The starting design was a 64-residue minibinder modelled against an ABM domain-containing protein from Dothideomycetidae. Its first helix lay across a patch of target loops and strands and made most of the contacts, with the second helix adding support. All structures and outcomes here were computed, so every statement about binding is a prediction rather than a measurement.

Target sequence: MPTTEIALIPLIPGTPIGDPSHSSAAALKDIMTTLHEQPGLQQVHFGTQVENPDMLQMMIDWDSRQRHENFMASPAYKPFLDTFGTIMSGSPQLSHVDLQPSASEAAKAISAPVTEVATFYFDGEPNADWLDNAAKAREWLVKEAGESLGAAFGITHEVVEYKGVKGKAAVLVAGWSSKEAHVEFRGTETFKENIPLLRGDSKAIEMHHVVLMHAVR

Starting binder: VLSEEEKLKILKEYFKNTVPRVNFYYNFYIKDDDDDDGDASRERKEEAEKLIVKLLKRFIKMVQ

In silico complex, binder last:
């Protein structure tokens, strides 16, 4: 089971990373090439958030967290950061999750037409039954929304902070045919009945959508 | 069994998100006529072409 790095990278506003003639696209290519050269790197996906087009999100699958830490300690890391510095407007936010139930379910969600990323923030730790409840919610979700769209979840390795709430967070990654399909689903009675399984005793929730591209190796 | 109306809805929503992906894979991996890296560049182009085919196959499955 890989460890997924979730990187949130604020771009210089209006940076056209999708324009192959622009220097920002060349920077992104160099970043992806460096990542693919690292021992233990499995997959890289990236995209800008639908709700915040200047926020680049990278989903990076490592064999283990140690593999990512080894990269950060390597001589390749400083040039990698320098390249990112040419397109960033602020400090990136990094976290790690081990997505359950499987890499296959995570891959379905990541490759879906649109990927929902929902983060539930807890004081200290998630409620003790959060993982069991998330497993039930995932089964409900994929059954109702589509088995081929996928859903996976995990608890962050790190303590994180959001709107004054400090602790480990829980992350849901779910596939949707569109943002509009997800918004419509959130209005259903079945959603209202089941969302407490994911919310648990969290104190804050952040949710966004991203269209993820696979960085070809 | 999907109605024509349901199929049209899926078509509109799927291509809204899929056209930008196809454009990205084409522009970044396929469009380039220069053979800068030889075998590695050719392999990335072939993989990008497979990703485009996967997107089409996924659409067909969604409307069946």
């Amino acid at each position: 089971m890989p460890t997924t790095e979730i990187a949130l990278i604020p771009l210089i506003p209006g940076t056209p990373i999708g324009d192959p003639s622009h220097s920002s696209a060349a920077a992104l290519k160099d970043i992806m090439t460096t990542l693919h050269e690292q021992p233990g790197l499995q997959q890289v996906h990236f995209g800008t958030q639908v709700e915040n087009p200047d926020m680049l999100q990278m989903m990076i699958d490592w064999d283990s967290r140690q593999r990512h830490e080894n990269f950060m300690a390597s001589p390749a890391y400083k040039p990698f950061l320098d390249t990112f510095g040419t397109i960033m407007s602020g400090s990136p936010q990094l976290s790690h999750v081990d997505l359950q139930p499987s890499a296959s379910e995570a891959a379905k969600a990541i490759s879906a037409p649109v990927t929902e990323v929902a983060t539930f923030y807890f004081d200290g730790e998630p409620n003790a039954d959060w993982l069991d409840n998330a497993a039930k919610a995932r089964e409900w979700l994929v059954k109702e929304a589509g088995e081929s769209l996928g859903a996976a979840f995990g608890i962050t390795h790190e303590v994180v902070e959001y709107k004054g709430v400090k602790g480990k967070a829980a992350v849901l990654v779910a596939g949707w045919s569109s943002k509009e399909a997800h918004v419509e689903f959130r209005g259903t009675e079945t959603f209202k009945e089941n969302i407490p399984l994911l919310r648990g005793d969290s104190k804050a929730i952040e949710m966004h959508h991203v269209v993820l591209m696979h960085a070809v190796r | 069994v999907l109605s024509e109306e349901e199929k049209l809805k899926i078509l509109k929503e799927y291509f809204k998100n899929t056209v930008p992906r196809v454009n990205f894979y084409y522009n970044f991996y396929i469009k380039d006529d220069d053979d800068d890296d030889g075998d590695a560049s050719r392999e990335r182009k072939e993989e990008a072409e497979k990703l485009i085919v996967k997107l089409l196959k996924r659409f067909i499955k969604m409307v069946q």

Along the first helix, binder R21 hydrogen-bonded to the backbone of target A112 and P113, F24 rested on target F46 and M213, and Y25 and Y29 bonded to the backbone of target H214 and V216. A script made each variant by changing the binder from the baseline, meaning the best design up to that point.

The first variant, E to S at position 13 with Y to V at position 29, was predicted to weaken binding greatly. E13 had hydrogen-bonded to target S178, and Y29 had both bonded to and leaned on target V216. The shorter replacements may have lacked the reach, but the model could not place this binder reliably.

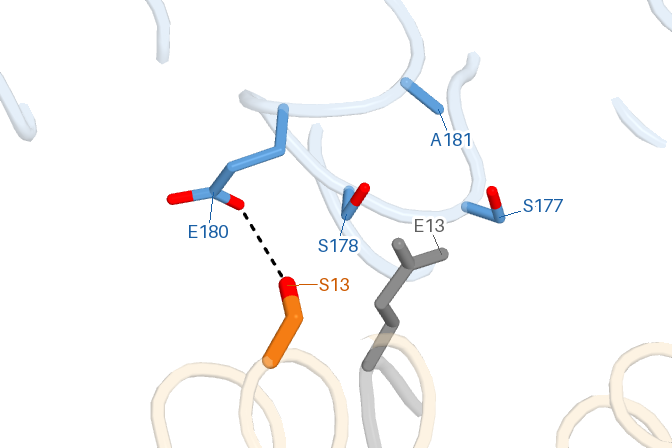
E to S at position 13 near target S178 and E180, with the old side chain gray, the new one orange and target residues blue. The close-ups each come from a single predicted structure, whose polar contacts are dashed; the text counts only contacts that most of the models share.

With N to L at position 27, the modelled interaction got much weaker. N27 had rested against target P20, and the leucine variant found no convincing placement. A small polar side chain may suit this spot, though that contact alone does not explain so large a loss.

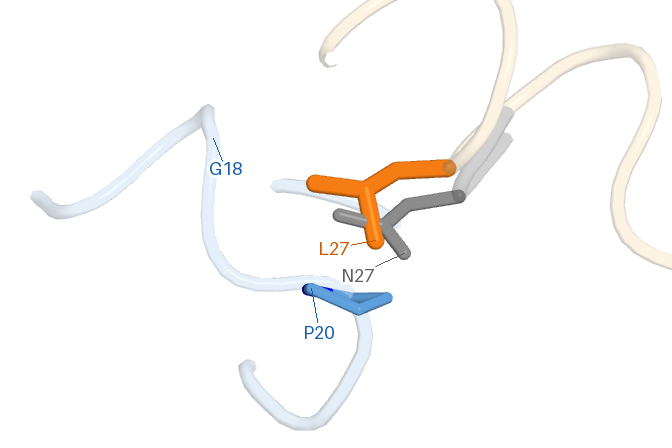
N to L at position 27, beside target G18 and P20.

K to Y at position 16 plus Y to E at position 29 underperformed badly in silico. The pair removed the lysine that formed a salt bridge with target E180 and the ring lying on target V216. No dependable complex emerged, and either change could have been responsible.

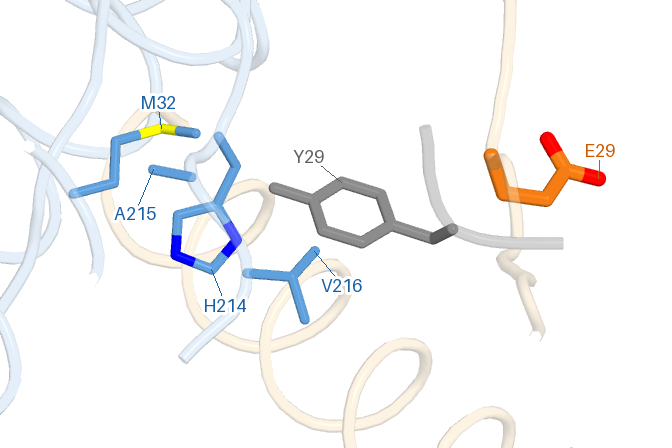
Y to E at position 29, laid onto the earlier pose, near target H214 and V216.

Changing R to D at position 44 and R to W at position 58 was expected to reduce affinity. R44 had lain along target V216 and R217, while R58 bonded to the backbone of target S111 and touched P113. The new pose was uncertain, but these long, flexible side chains may have helped the second helix reach the target.

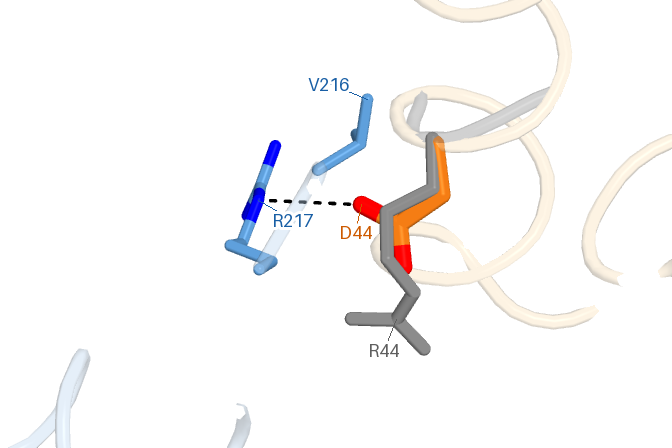
R to D at position 44, with target V216 and R217.

Next came N to W at position 27 and Y to F at position 29, and predicted binding weakened sharply. The model settled on no clear arrangement. Phenylalanine lacks the hydroxyl that probably bonded to target V216, and tryptophan may have crowded target P20.

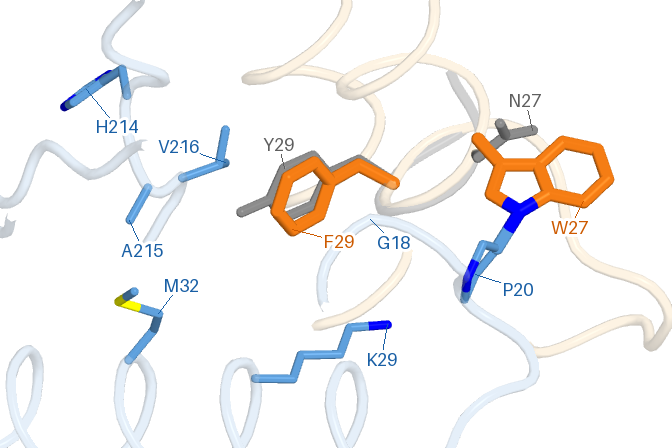
Y to F at position 29 and N to W at position 27, around target P20, H214 and V216.

F to Y at position 24, combined with L to Y at position 51, underperformed in silico. Y24 kept the contacts with target F46 and M213, Y51 sat more fully on target H214 than leucine had, and binder Y25 picked up target V216. However, binder Y29 lost its backbone bond to V216, which the extra packing apparently did not repay.

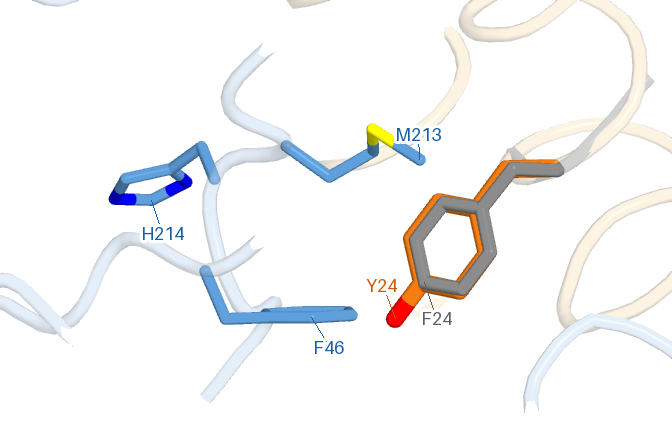
F to Y at position 24, against target F46, M213 and H214.

A large drop in affinity was expected from K to M at position 16 with F to L at position 24. Methionine could not replace the salt bridge to target E180, and leucine offered target F46 and M213 no aromatic face. Without a trustworthy pose, both explanations remained tentative.

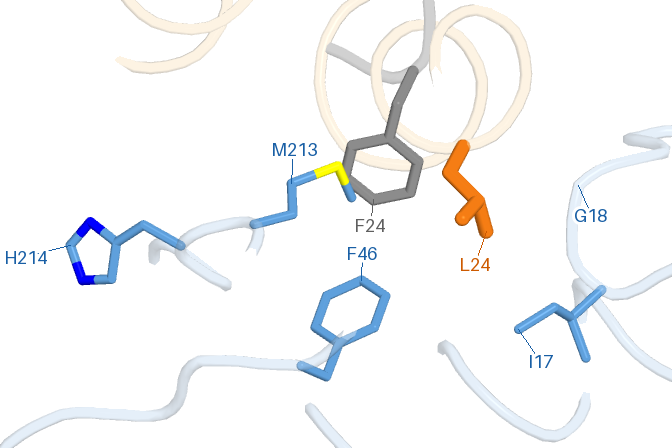
F to L at position 24, near target F46 and M213.

R to K at position 21 was predicted to strengthen binding. Arginine had bonded to the backbone of target A112 and P113, whereas lysine reached that of S111, A112 and L212 and still lay against P113 and V211. Its compact amino group plausibly fitted better among the backbone carbonyls. Binder Y25 also gained contact with target M213 and R58 bonded to target K108, although E13 now sat near the like-charged target E184. This became the baseline.

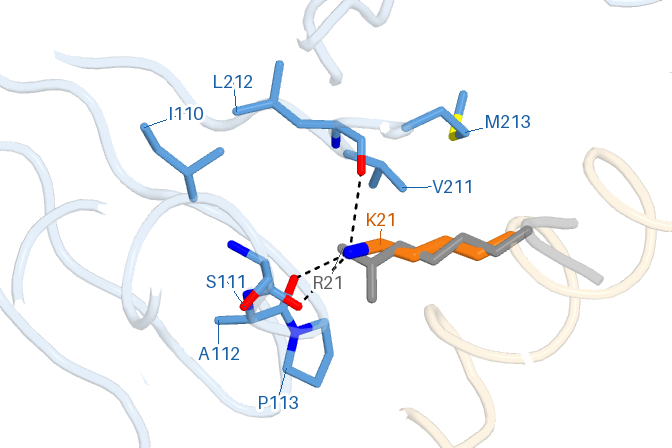
R to K at position 21, among target S111, A112, P113 and L212.

The modelled interaction got stronger with E to K at position 6 and F to E at position 28. Position 6 had no lasting target contact in either form. F28 had rested on target P20, A25 and K29, and E28 traded that packing for a salt bridge with K29. Binder Y25 shifted from target M213 to H214, and R44 gained a bond to the backbone of target R217. The charge pairing is a plausible cause, though it was never tested alone. Both changes were kept.

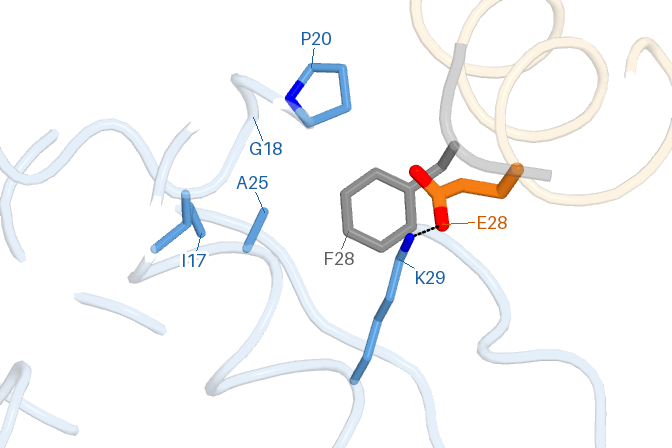
F to E at position 28, facing target P20, A25 and K29.

K to M at position 21 and F to A at position 24 together underperformed by a wide margin in silico. Methionine cannot donate lysine's hydrogen bonds to the target backbone, and alanine left little to cover target F46 and M213. The binder had no well-defined position.

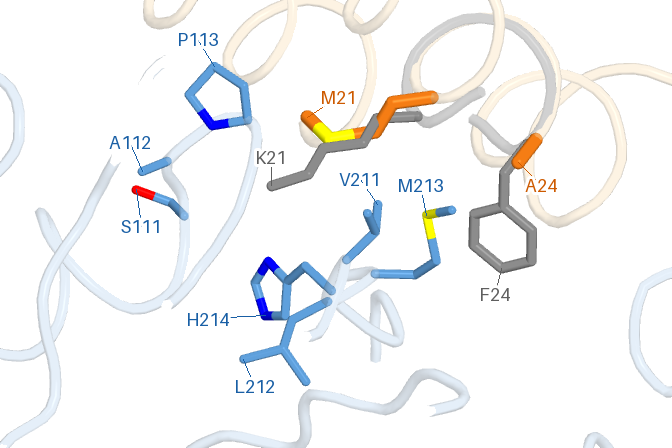
K to M at position 21 and F to A at position 24, laid onto the earlier pose, near target A112, P113 and M213.

For Y to H at position 14 with K to Q at position 61, predicted binding was far weaker. Y14 had touched target P113, L149 and S177, and the smaller histidine missed L149. Binder R44 also lost its bond to target R217, while position 61 stayed clear of the target. These modest differences do not fully account for the drop.

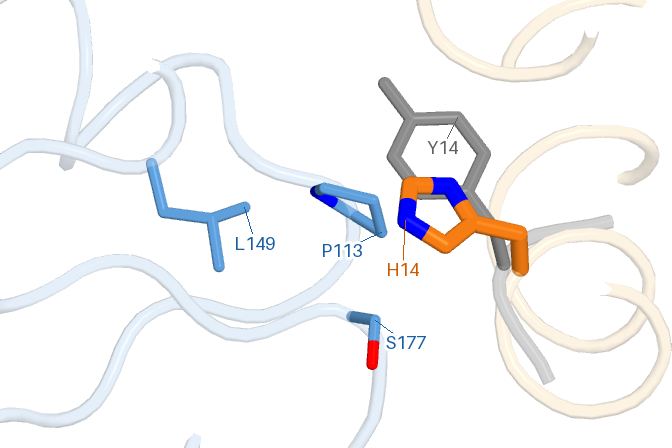
Y to H at position 14, with target P113, L149 and S177.

Changing K to D at both positions 16 and 21 was expected to reduce affinity severely. K16 had only grazed target E180 in this baseline, but K21 had been anchored to the target backbone. The binder moved to a different pose, with D21 meeting target P39 and N70 and forming a salt bridge with R67. A carboxylate was probably unwelcome among the carbonyls of the original site.

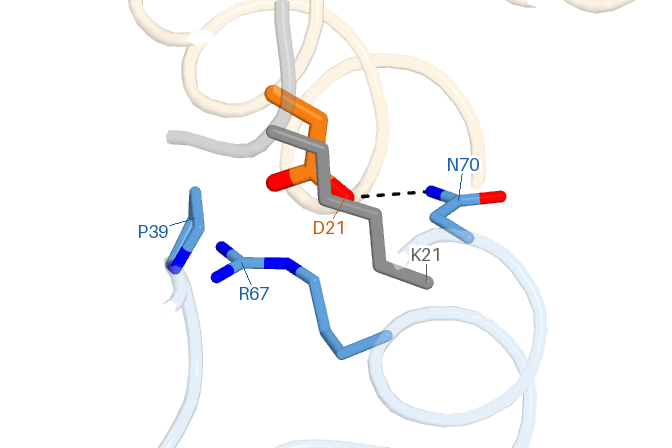
K to D at position 21, with the old binder laid onto the new pose, beside target P39, R67 and N70.

Y to L at position 14, on its own, made the modelled interaction weaker. Like histidine, leucine retained target P113 and S177 but lost L149, suggesting that tyrosine's size and shape suited this surface.

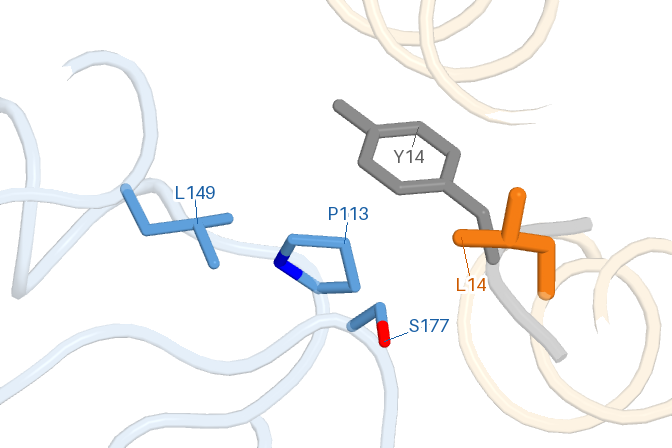
Y to L at position 14, near target P113, L149 and S177.

E to K at position 13 with K to T at position 21 was predicted to weaken binding substantially. Lysine might have eased the repulsion between binder E13 and target E184, but threonine was probably too short to reach the backbone of target S111, A112 and L212. No credible pose was available to check either idea.

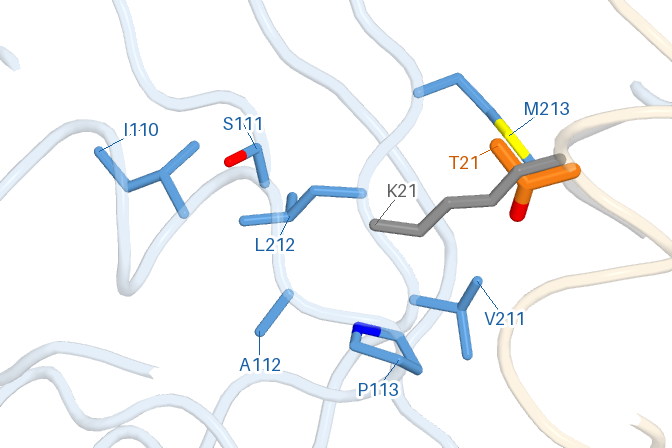
K to T at position 21, laid onto the earlier pose, near target S111, A112 and L212.

The variant with E to D at position 13 and N to I at position 17 outperformed the baseline in silico. I17 gave up asparagine's backbone bond to target S177, kept P113, V114 and S178, and added V211, a largely nonpolar setting that should suit isoleucine. D13 lost the bond to target S178 and lay against the like-charged E180, which is not obviously helpful. Binder K21 switched a bond from target S111 to P113, and Y25 regained target M213. The pair was carried forward, with their separate contributions unresolved.

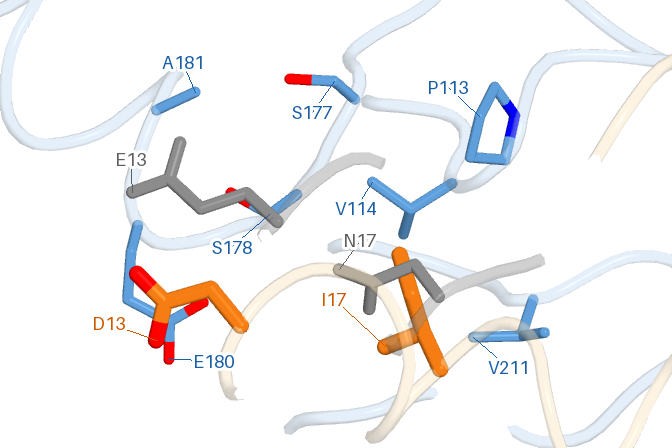
N to I at position 17 and E to D at position 13, around target P113, V114, E180 and V211.

With K to Y at position 21 and R to Y at position 44, expected affinity fell steeply and the binder's placement became uncertain. K21 had bonded to the backbone of target A112, P113 and L212, and R44 to that of R217. Rigid rings probably could not reproduce those bonds.

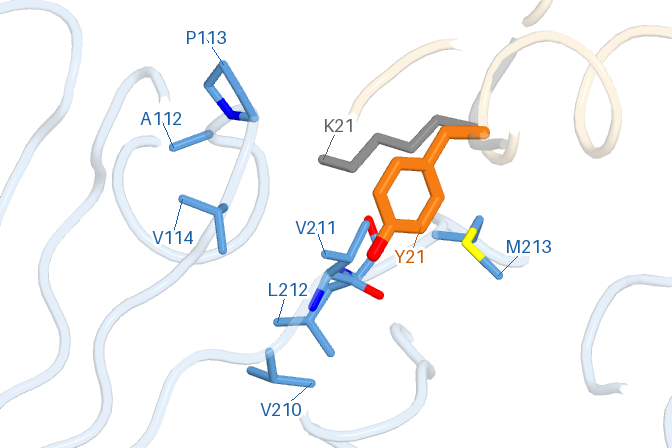
K to Y at position 21, laid onto the earlier pose, near target A112, P113 and L212.

D to N at position 13 plus Y to W at position 14 left the modelled interaction much weaker. N13 removed the like-charge pairing with target E180 and touched S178 instead, but W14 kept none of tyrosine's steady contact with target P113 and S177. Binder R58 also exchanged its bond to target S148 for one to S111. Poor fit of the larger ring is a reasonable guess.

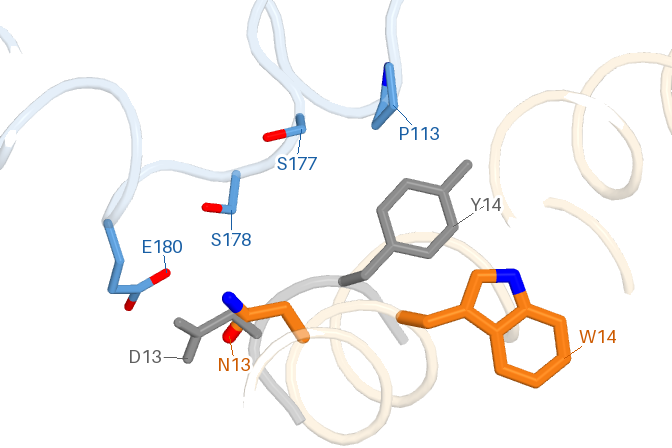
D to N at position 13 and Y to W at position 14, with target P113, S177, S178 and E180.

The best design overall carried E to K at position 6, E to D at position 13, N to I at position 17, R to K at position 21 and F to E at position 28. It far outperformed the start in silico, and its interface was modelled with confidence.

Final binder: VLSEEKKLKILKDYFKITVPKVNFYYNEYIKDDDDDDGDASRERKEEAEKLIVKLLKRFIKMVQ

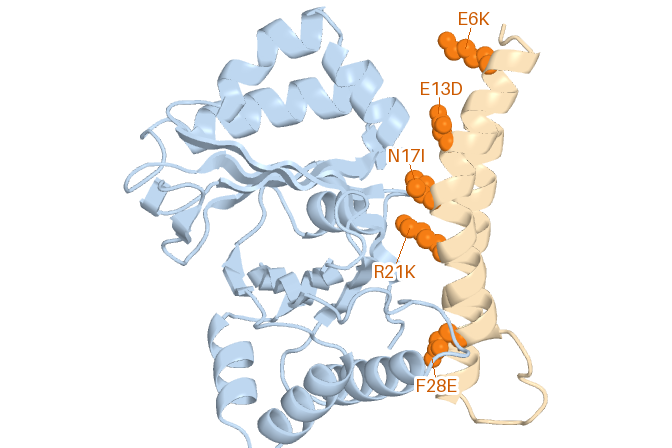
The whole final complex, with the target pale blue, the binder pale orange and side chains that differ from the start as orange spheres.

For this target, the predictions favor backbone hydrogen bonds supported by well-fitted packing. The clearest preferences, each backed by a single change, were binder lysine at 21 for the backbone around target A112 and L212, tyrosine at 14 on target P113, and asparagine over leucine at 27 beside target P20. Paired changes supported isoleucine at 17 against target V114 and V211, and glutamate at 28 opposite target K29. The modelled interface also relied on binder F24 over target F46 and M213, K16 paired with target E180, Y25, Y29 and R44 along the backbone from target H214 to R217, and R58 near target P113. The predictions argue against acidic, short, aromatic or nonpolar replacements at 21, against smaller or bulkier substitutes at 14, and against adding packing at the cost of the Y29 backbone bond, although most of those changes were tested only alongside another.